The target was a BON domain-containing protein from Alphaproteobacteria.

Target sequence: MTVRADGAILLEGECPVEDSEALVQALQDSPGRVIDWTGATRLHTSVVQVVLLAERQVIGPCGDPFVARWIEPSMVAASVVEG

Starting nanobody (VHH), numbered sequentially along the chain: EVQLVESGGGLVQPGGSLRLSCAASGFTFSDALMSWVRQAPGKGLEWVAVIIGDGSYIDYVDSVKGRFTISRDNAKKSLYLQMNSLRAEDTAVYYCARFVASESGDVYIYKMVRGQGTLVTVSS

Here is the predicted structure of the unmutated complex.
Amino acid sequence: MTVRADGAILLEGECPVEDSEALVQALQDSPGRVIDWTGATRLHTSVVQVVLLAERQVIGPCGDPFVARWIEPSMVAASVVEG
Amino acid sequence: EVQLVESGGGLVQPGGSLRLSCAASGFTFSDALMSWVRQAPGKGLEWVAVIIGDGSYIDYVDSVKGRFTISRDNAKKSLYLQMNSLRAEDTAVYYCARFVASESGDVYIYKMVRGQGTLVTVSS
């Protein structure tokens, strides 16, 4: 997990369970932070759940193949998609 | 109207067991990723367990692995949490939750939809 100079939170590469606490802290430091998970390759489920609970803007699609294949579509398919 | 109604909470001694239930309506339950989240007194929300629509993927927060079991019955539109070997630190209001997404360009916003919660108190 990396925080860019512009304040965006990058979830890149492998994000293990320990990153979930770091992510919570980064979100608390600034309420305007955007999360970018397009560069992730493997996210621990705890990290995924922190993203979902955060109610922040998230740049997608998620780079983690499991999230992109099985988790993200189930949420988008269950909601109204705007064109 | 989407509704999620949790039940099954109560007072239990450490080492005891409870089974939580959640009745869902107003959406296609079998398509939805479902979660249990909890809120201990004076704390924020903590994710507990997740199960995808067909039940083929399940995971838990480390503190409950081996003790809690999430399951679903899509025919009954119901979500369950079997809680065994309960500890005082499991005391919380437990919520049945789903997440919905809205999309604007390349940006997504996820929102939690949950019920009123059911209180679990683990105390001797």
């Amino acid at each position: 997990m990396t925080v860019r100079a512009d304040g965006a939170i990058l979830l890149e590469g492998e994000c293990p369970v320990e990153d979930s606490e770091a992510l919570v802290q980064a979100l608390q430091d600034s309420p305007g932070r955007v999360i970018d998970w397009t560069g992730a390759t493997r996210l621990h489920t705890s990290v995924v759940q922190v993203v979902l609970l955060a109610e922040r803007q998230v740049i997608g699609p998620c780079g983690d193949p499991f999230v992109a294949r099985w988790i993200e579509p189930s949420m988008v398919a269950a909601s109204v998609v705007e064109g | 109207e989407v509704q999620l109604v949790e039940s099954g909470g109560g007072l239990v001694q450490p080492g005891g067991s409870l089974r939580l239930s959640c009745a869902a309506s107003g959406f296609t339950f079998s398509d939805a990723l479902m979660s249990w989240v909890r809120q201990a007194p004076g704390k924020g929300l903590e994710w507990v367990a997740v199960i995808i629509g067909d039940g083929s993927y399940i995971d838990y927060v480390d503190s409950v692995k081996g003790r809690f079991t999430i399951s679903r019955d899509n025919a009954k539109k119901s979500l369950y949490l079997q809680m065994n070997s309960l500890r005082a630190e499991d005391t919380a209001v437990y919520y049945c939750a789903r997440f919905v997404a809205s999309e604007s360009g390349d940006v997504y916003i996820y929102k939690m939809v949950r019920g009123q919660g059911t209180l679990v108190t683990v105390s001797s």

All structures and binding outcomes described here were computed, not measured.

## Step 1: positions 33 and 59

The binder received two mutations, L to M at position 33 in CDR1 and D to H at position 59 in CDR2. L33 had rested against target I71, and D59 had hydrogen-bonded to target T45. Predicted binding was unchanged, and the starting design remained the current lead. M33 reached target M75 as well as I71, and H59 kept the bond to T45, but the added contact brought no net gain.

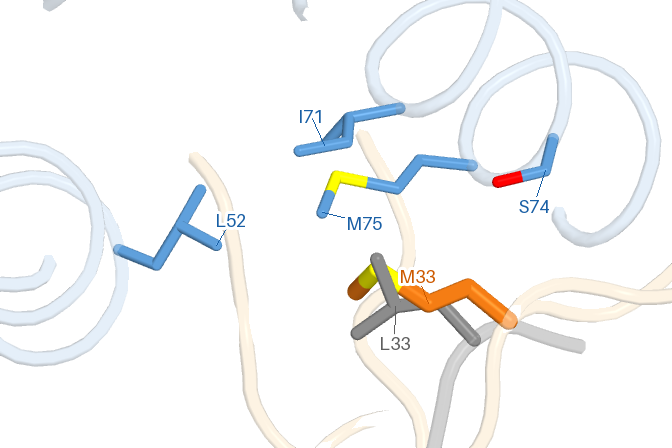
L to M at position 33 near target I71 and M75, with the old side chain gray, the new one orange and target residues blue. In every panel, a dashed line is a polar contact in that particular model; some don't hold up in repeat predictions, and the text doesn't count them.

## Step 2: position 111

K to R at position 111 altered a CDR3 residue that only grazed target E55. Computed binding stayed level, and the mutation was not kept. Arginine was just as loosely engaged with E55, which may explain why one positive side chain served as well as the other. Elsewhere, binder L45 came into contact with target L53.

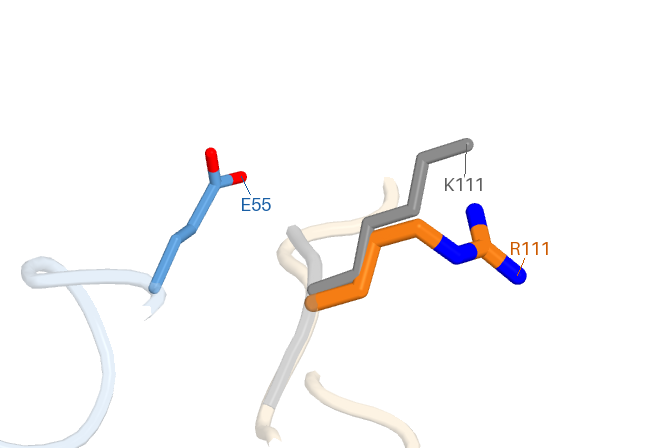
K to R at position 111, beside target E55.

## Step 3: position 107

Binder V107 in CDR3 lay against target Q57. The mutation V to R at position 107 was predicted to be harmless but no help, so valine stayed. Arginine hydrogen-bonded to Q57 and leaned on target I59, apparently trading one modest interaction for others of similar worth.

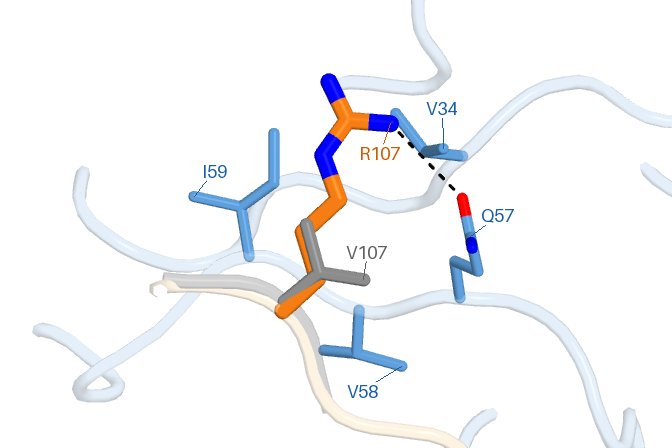
V to R at position 107, with target Q57, V58 and I59.

## Step 4: position 33

L to M at position 33 was tried alone, replacing the CDR1 leucine that touched target I71. The modelled interface improved, and this design became the current lead. Methionine also touched I71, so the contacts did not explain the gain, though a longer, more flexible side chain may have fitted better. In step 1, the accompanying histidine may have cancelled this benefit.

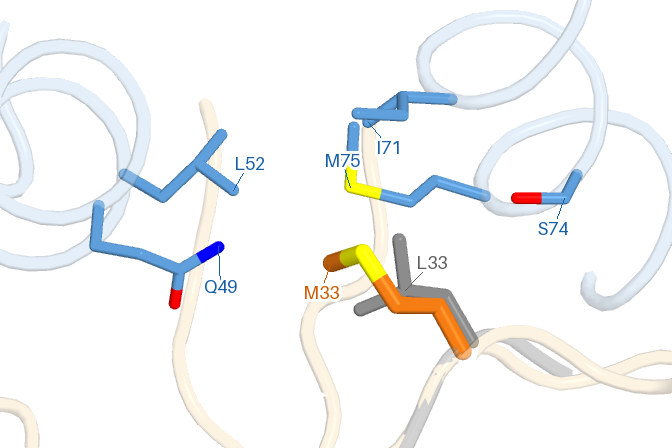
L to M at position 33, with target Q49, I71 and M75.

## Step 5: positions 108 and 110

Y to H at position 108 was paired with Y to K at position 110, both in CDR3. Y108 had made a backbone hydrogen bond with target V58 and covered G60 and P61. Y110 had sat among target W37, L52, V58 and M75 while hydrogen-bonding to E72.

Predicted affinity fell sharply, and both mutations were discarded. The binder could no longer be placed reliably on the target, so there were no new contacts to read. A charged lysine probably suited that largely hydrophobic pocket poorly, but the two effects were not separated.

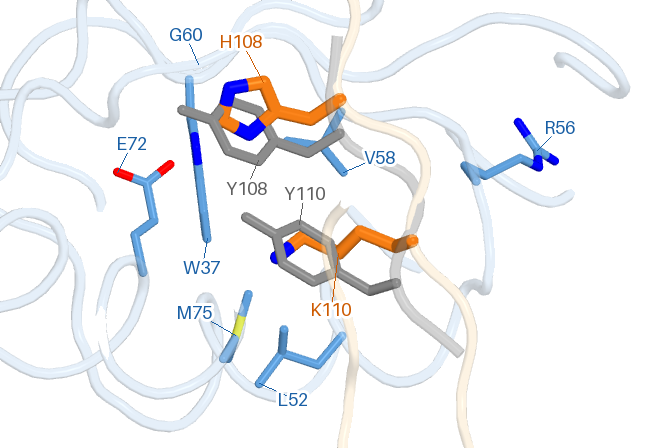
Y to H at position 108 and Y to K at position 110, with target W37, V58, G60 and E72.

## Step 6: position 59

D to F at position 59 replaced the CDR2 aspartate that hydrogen-bonded to target T45. Computed binding went down, and aspartate was retained. Phenylalanine still touched T45 but had no polar group to offer its hydroxyl, a plausible cause of the decline. A hydrogen bond in the current lead between binder S35 and target Q49 also disappeared, and new contacts between binder A101 and target M75 did not compensate.

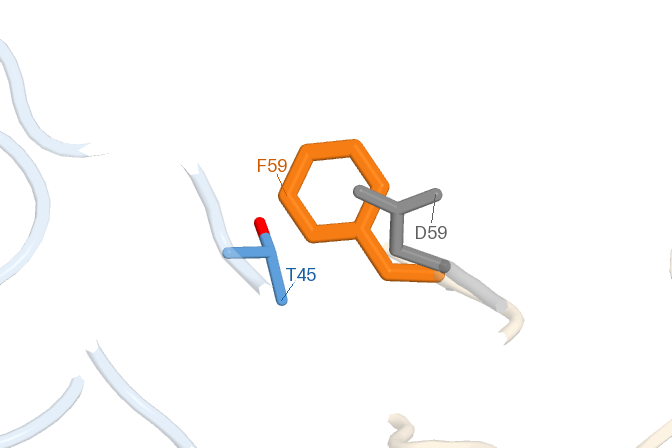
D to F at position 59, beside target T45.

## Step 7: positions 57 and 101

This step combined Y to F at position 57 in CDR2 with A to R at position 101 in CDR3. Y57 had hydrogen-bonded to target T45 and lain against F66, while A101 only brushed target M75 and V76.

Predicted binding was improved, and both mutations entered the current lead. F57 kept the F66 contact without the bond to T45. R101 formed a salt bridge with target E72, lay along M75 and made a backbone hydrogen bond with it, and binder Y110 also settled against E72. Arginine, with a long stem for packing and a positive tip, looked the likelier contributor, although this step alone could not show that.

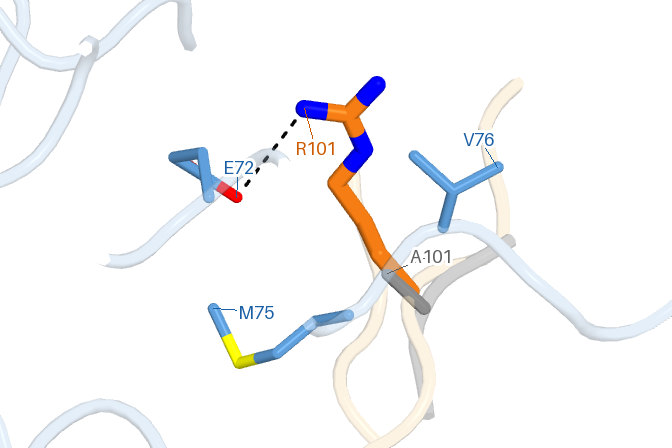
A to R at position 101, with target E72, M75 and V76.

## Step 8: position 110

Y to F at position 110 removed the hydroxyl through which this pocket-filling CDR3 residue bonded to target E72. The modelled interface deteriorated, so tyrosine stayed. The ring still met target W37, L52, V58 and M75, but contact with E72 was gone, as was the bond from binder S35 to target Q49. The site appeared to reward a polar tip as well as hydrophobic bulk.

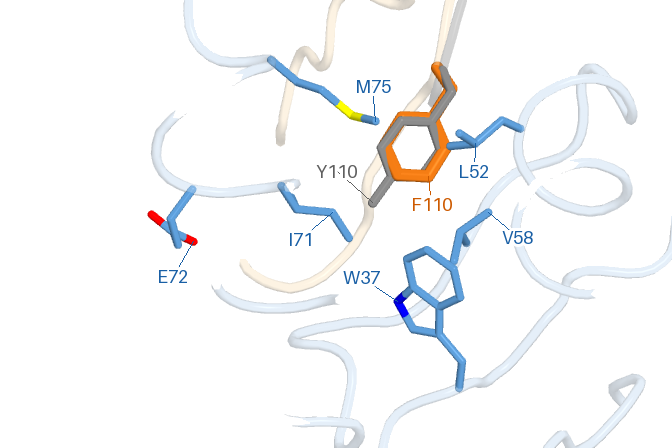
Y to F at position 110, among target W37, L52, V58, E72 and M75.

## Step 9: position 100

In the current lead, V100 of CDR3 made only glancing contact with target M75 and A78. V to L at position 100 left predicted affinity where it was and was not adopted. Leucine merely skimmed M75, suggesting that the extra carbon found little surface to bury.

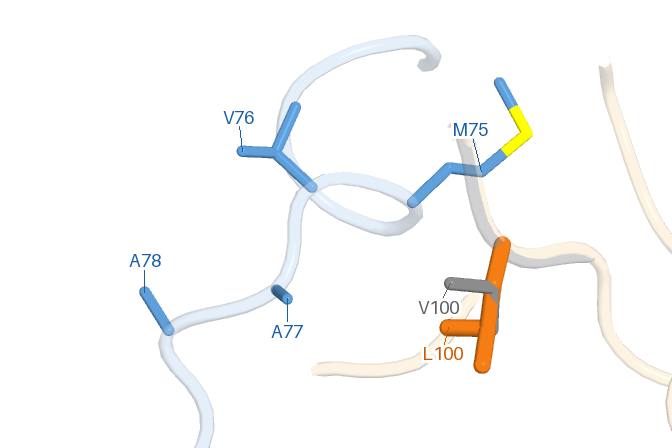
V to L at position 100, near target M75 through A78.

## Step 10: position 110

Y to H at position 110 put a smaller, more polar ring where the binder's tyrosine had filled the hydrophobic pocket and bonded to target E72. The mutation was predicted to be harmful and was dropped. Histidine touched target W37, L52, V58 and M75 but not E72. Binder Y108 picked up hydrogen bonds to W37 and E72 without making up the loss. As in step 8, the link from position 110 to E72 seemed to matter.

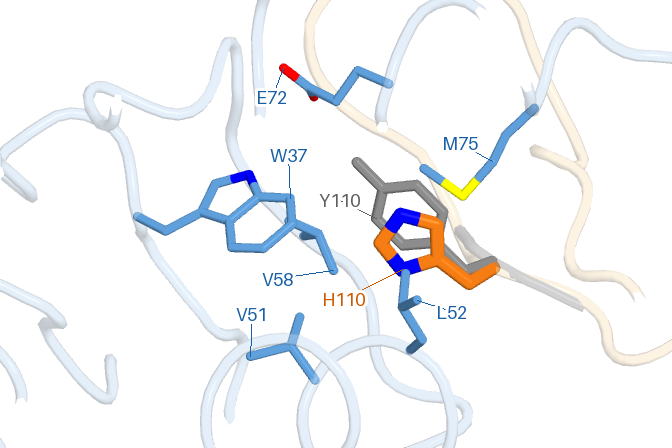
Y to H at position 110, among target W37, L52, V58, E72 and M75.

## Step 11: positions 101 and 107

R to S at position 101 came with V to R at position 107, both in CDR3. R101 had held target E72 and M75, and V107 had touched target Q57. Computed binding went down steeply, and neither mutation was kept.

The binder shifted on the target, with S101 hydrogen-bonding to target V76 and S79, and R107 meeting target T38 and I59. Despite other new CDR3 contacts, binder M33, S35 and W47 lost their respective links to target I71, Q49 and T45. Because the mutation at 107 had been neutral in step 3, losing R101 and its salt bridge was the more probable cause.

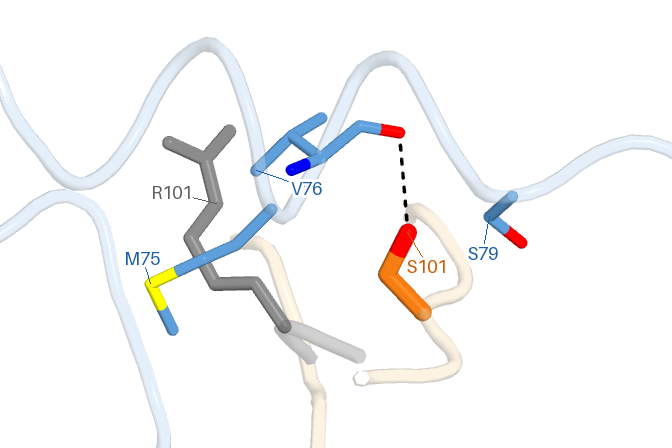
R to S at position 101, with the old binder overlaid on the new pose near target M75, V76 and S79.

## Step 12: position 33

M to Y at position 33 introduced an aromatic ring into CDR1 where methionine had contacted target I71. Predicted affinity rose, making this the current lead. Tyrosine spread across target Q49, I71 and M75, hydrogen-bonded to Q49, and bonded through its backbone to target S74. In CDR2, V50 gained contact with target T45, and I52 with target F66 and W70. The ring probably filled the space between these helical residues more completely, while its hydroxyl suited the glutamine amide.

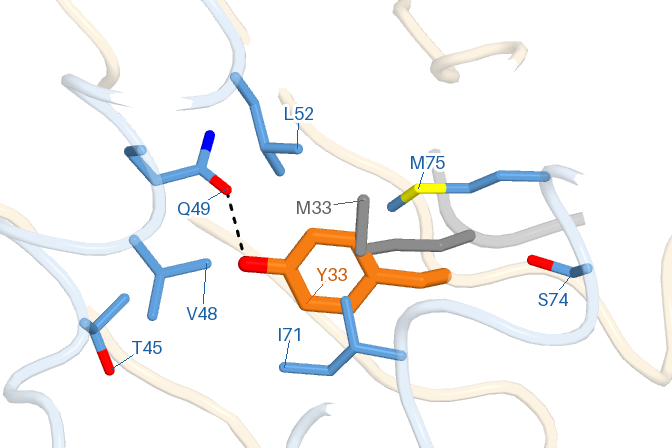
M to Y at position 33, with target Q49, I71, S74 and M75.

## Step 13: position 99

Binder F99 in CDR3 sat on a hydrophobic patch formed by target L52, L53 and M75. With F to L at position 99, predicted binding was reduced, and phenylalanine was retained. Leucine kept L52 and M75 but lost L53, and binder S35, V50 and I52 lost links to target Q49, T45 and W70, respectively. The smaller side chain seemed unable to span the patch.

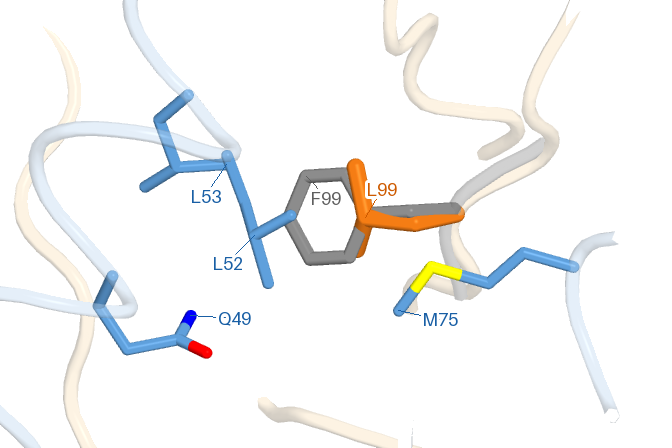
F to L at position 99, with target L52, L53 and M75.

## Step 14: position 100

V to I at position 100 enlarged a CDR3 side chain that by now only brushed target M75. The modelled interface was no better or worse, and valine stayed. Isoleucine made the same faint contact. Together with step 9, this suggested a peripheral position indifferent to modest changes in aliphatic size.

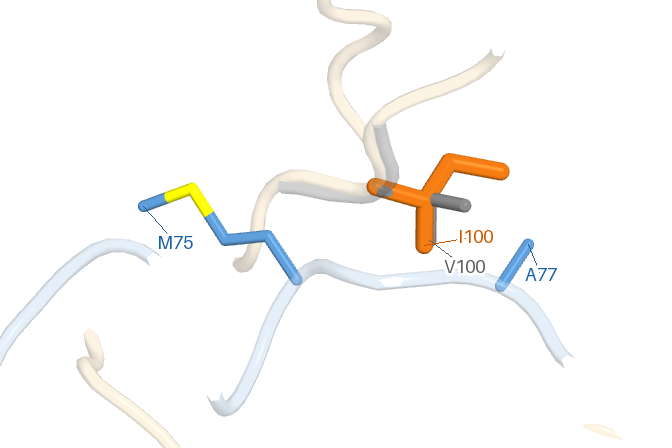
V to I at position 100, near target M75 and A77.

## Step 15: positions 106 and 108

D to I at position 106 and Y to P at position 108 were made together in CDR3. The old residues had formed backbone-to-backbone hydrogen bonds with target G60 and V58, respectively, and the Y108 ring had covered G60 and P61.

The modelled interface deteriorated severely, and the pair was rejected. I106 found no stable partner, P108 hardly reached V58, and the binder moved, breaking the salt bridge from its R101 to target E72. Proline lacks an amide hydrogen and constrains the chain, so it probably disrupted the strand-like pairing, though isoleucine may have contributed.

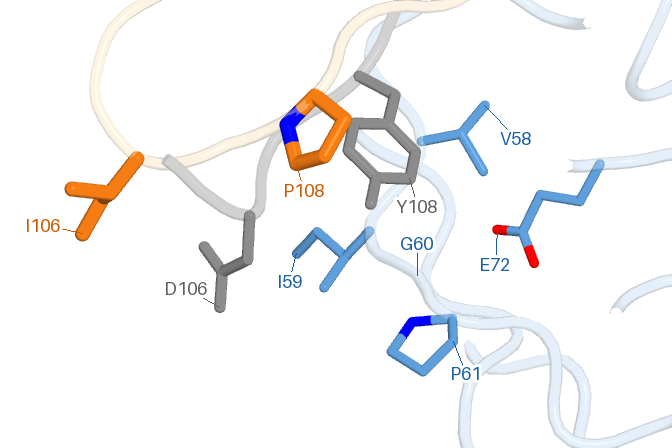
D to I at position 106 and Y to P at position 108, along target V58 through P61.

## Step 16: position 33

Y to V at position 33 shortened the CDR1 residue that engaged target Q49, I71, S74 and M75. This was predicted to be very harmful, and tyrosine remained. Valine touched only I71, while binder S35 lost its bond to Q49 and binder V50 lost contact with target T45 and Q49. Across valine, leucine, methionine and tyrosine, the position seemed to favor reach, ideally with a polar tip.

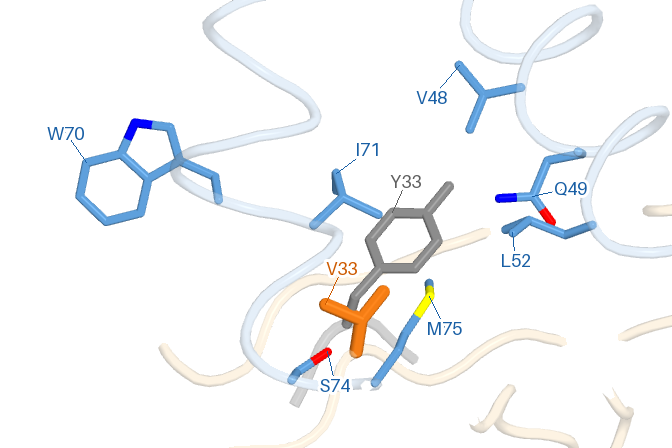
Y to V at position 33, with target Q49, I71, S74 and M75.

## Step 17: position 57

F to Y at position 57 restored the original hydroxyl to the CDR2 ring lying against target F66. Predicted binding was unchanged, and the current lead kept phenylalanine. Tyrosine held on to F66 and regained the hydrogen bond to target T45, which apparently added little. This supported R101 as the source of the gain in step 7.

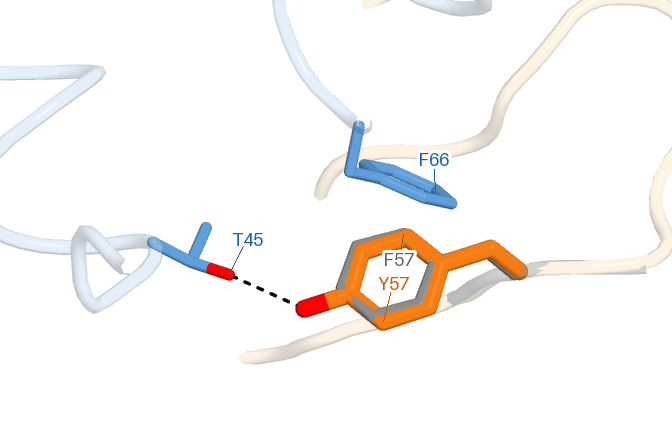
F to Y at position 57, with target T45 and F66.

## The resulting design

The best design came from step 12, and its predicted binding was greatly improved over the start, with a confidently modelled interface. Its net mutations were L to Y at position 33, Y to F at position 57 and A to R at position 101.

Final sequence: EVQLVESGGGLVQPGGSLRLSCAASGFTFSDAYMSWVRQAPGKGLEWVAVIIGDGSFIDYVDSVKGRFTISRDNAKKSLYLQMNSLRAEDTAVYYCARFVRSESGDVYIYKMVRGQGTLVTVSS

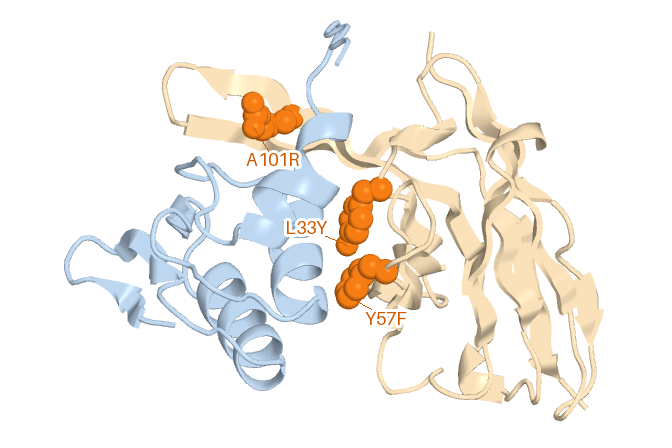
The final complex, with the target pale blue, the binder pale orange and side chains that differ from the start as orange spheres.

## What the predictions favored

The predictions favored large aromatic side chains on the target's hydrophobic surface, with hydroxyls where polar partners lay within reach. Binder Y33 covered target I71 and M75 while bonding to Q49, binder F99 spanned target L52, L53 and M75, and binder Y110 filled the pocket by target W37 while bonding to E72. Arginine was preferred at position 101, where it also paired with E72.

Around this core, the favored binder kept a hydrogen-bonding side chain at position 59 for target T45, either F or Y at position 57 for target F66, and a backbone at positions 106 to 108 able to pair with target V58 and G60. Binder framework residues V37 and W47 contacted the target helix spanning T45 to L53 but were never varied. Positions 100, 107 and 111 tolerated the single mutations tried without benefit.

The predictions argued against small side chains at position 33, leucine at 99, phenylalanine at 59 and every replacement tried for Y110. On the less direct evidence of paired mutations, they also argued against removing R101 or placing proline in the paired stretch of CDR3.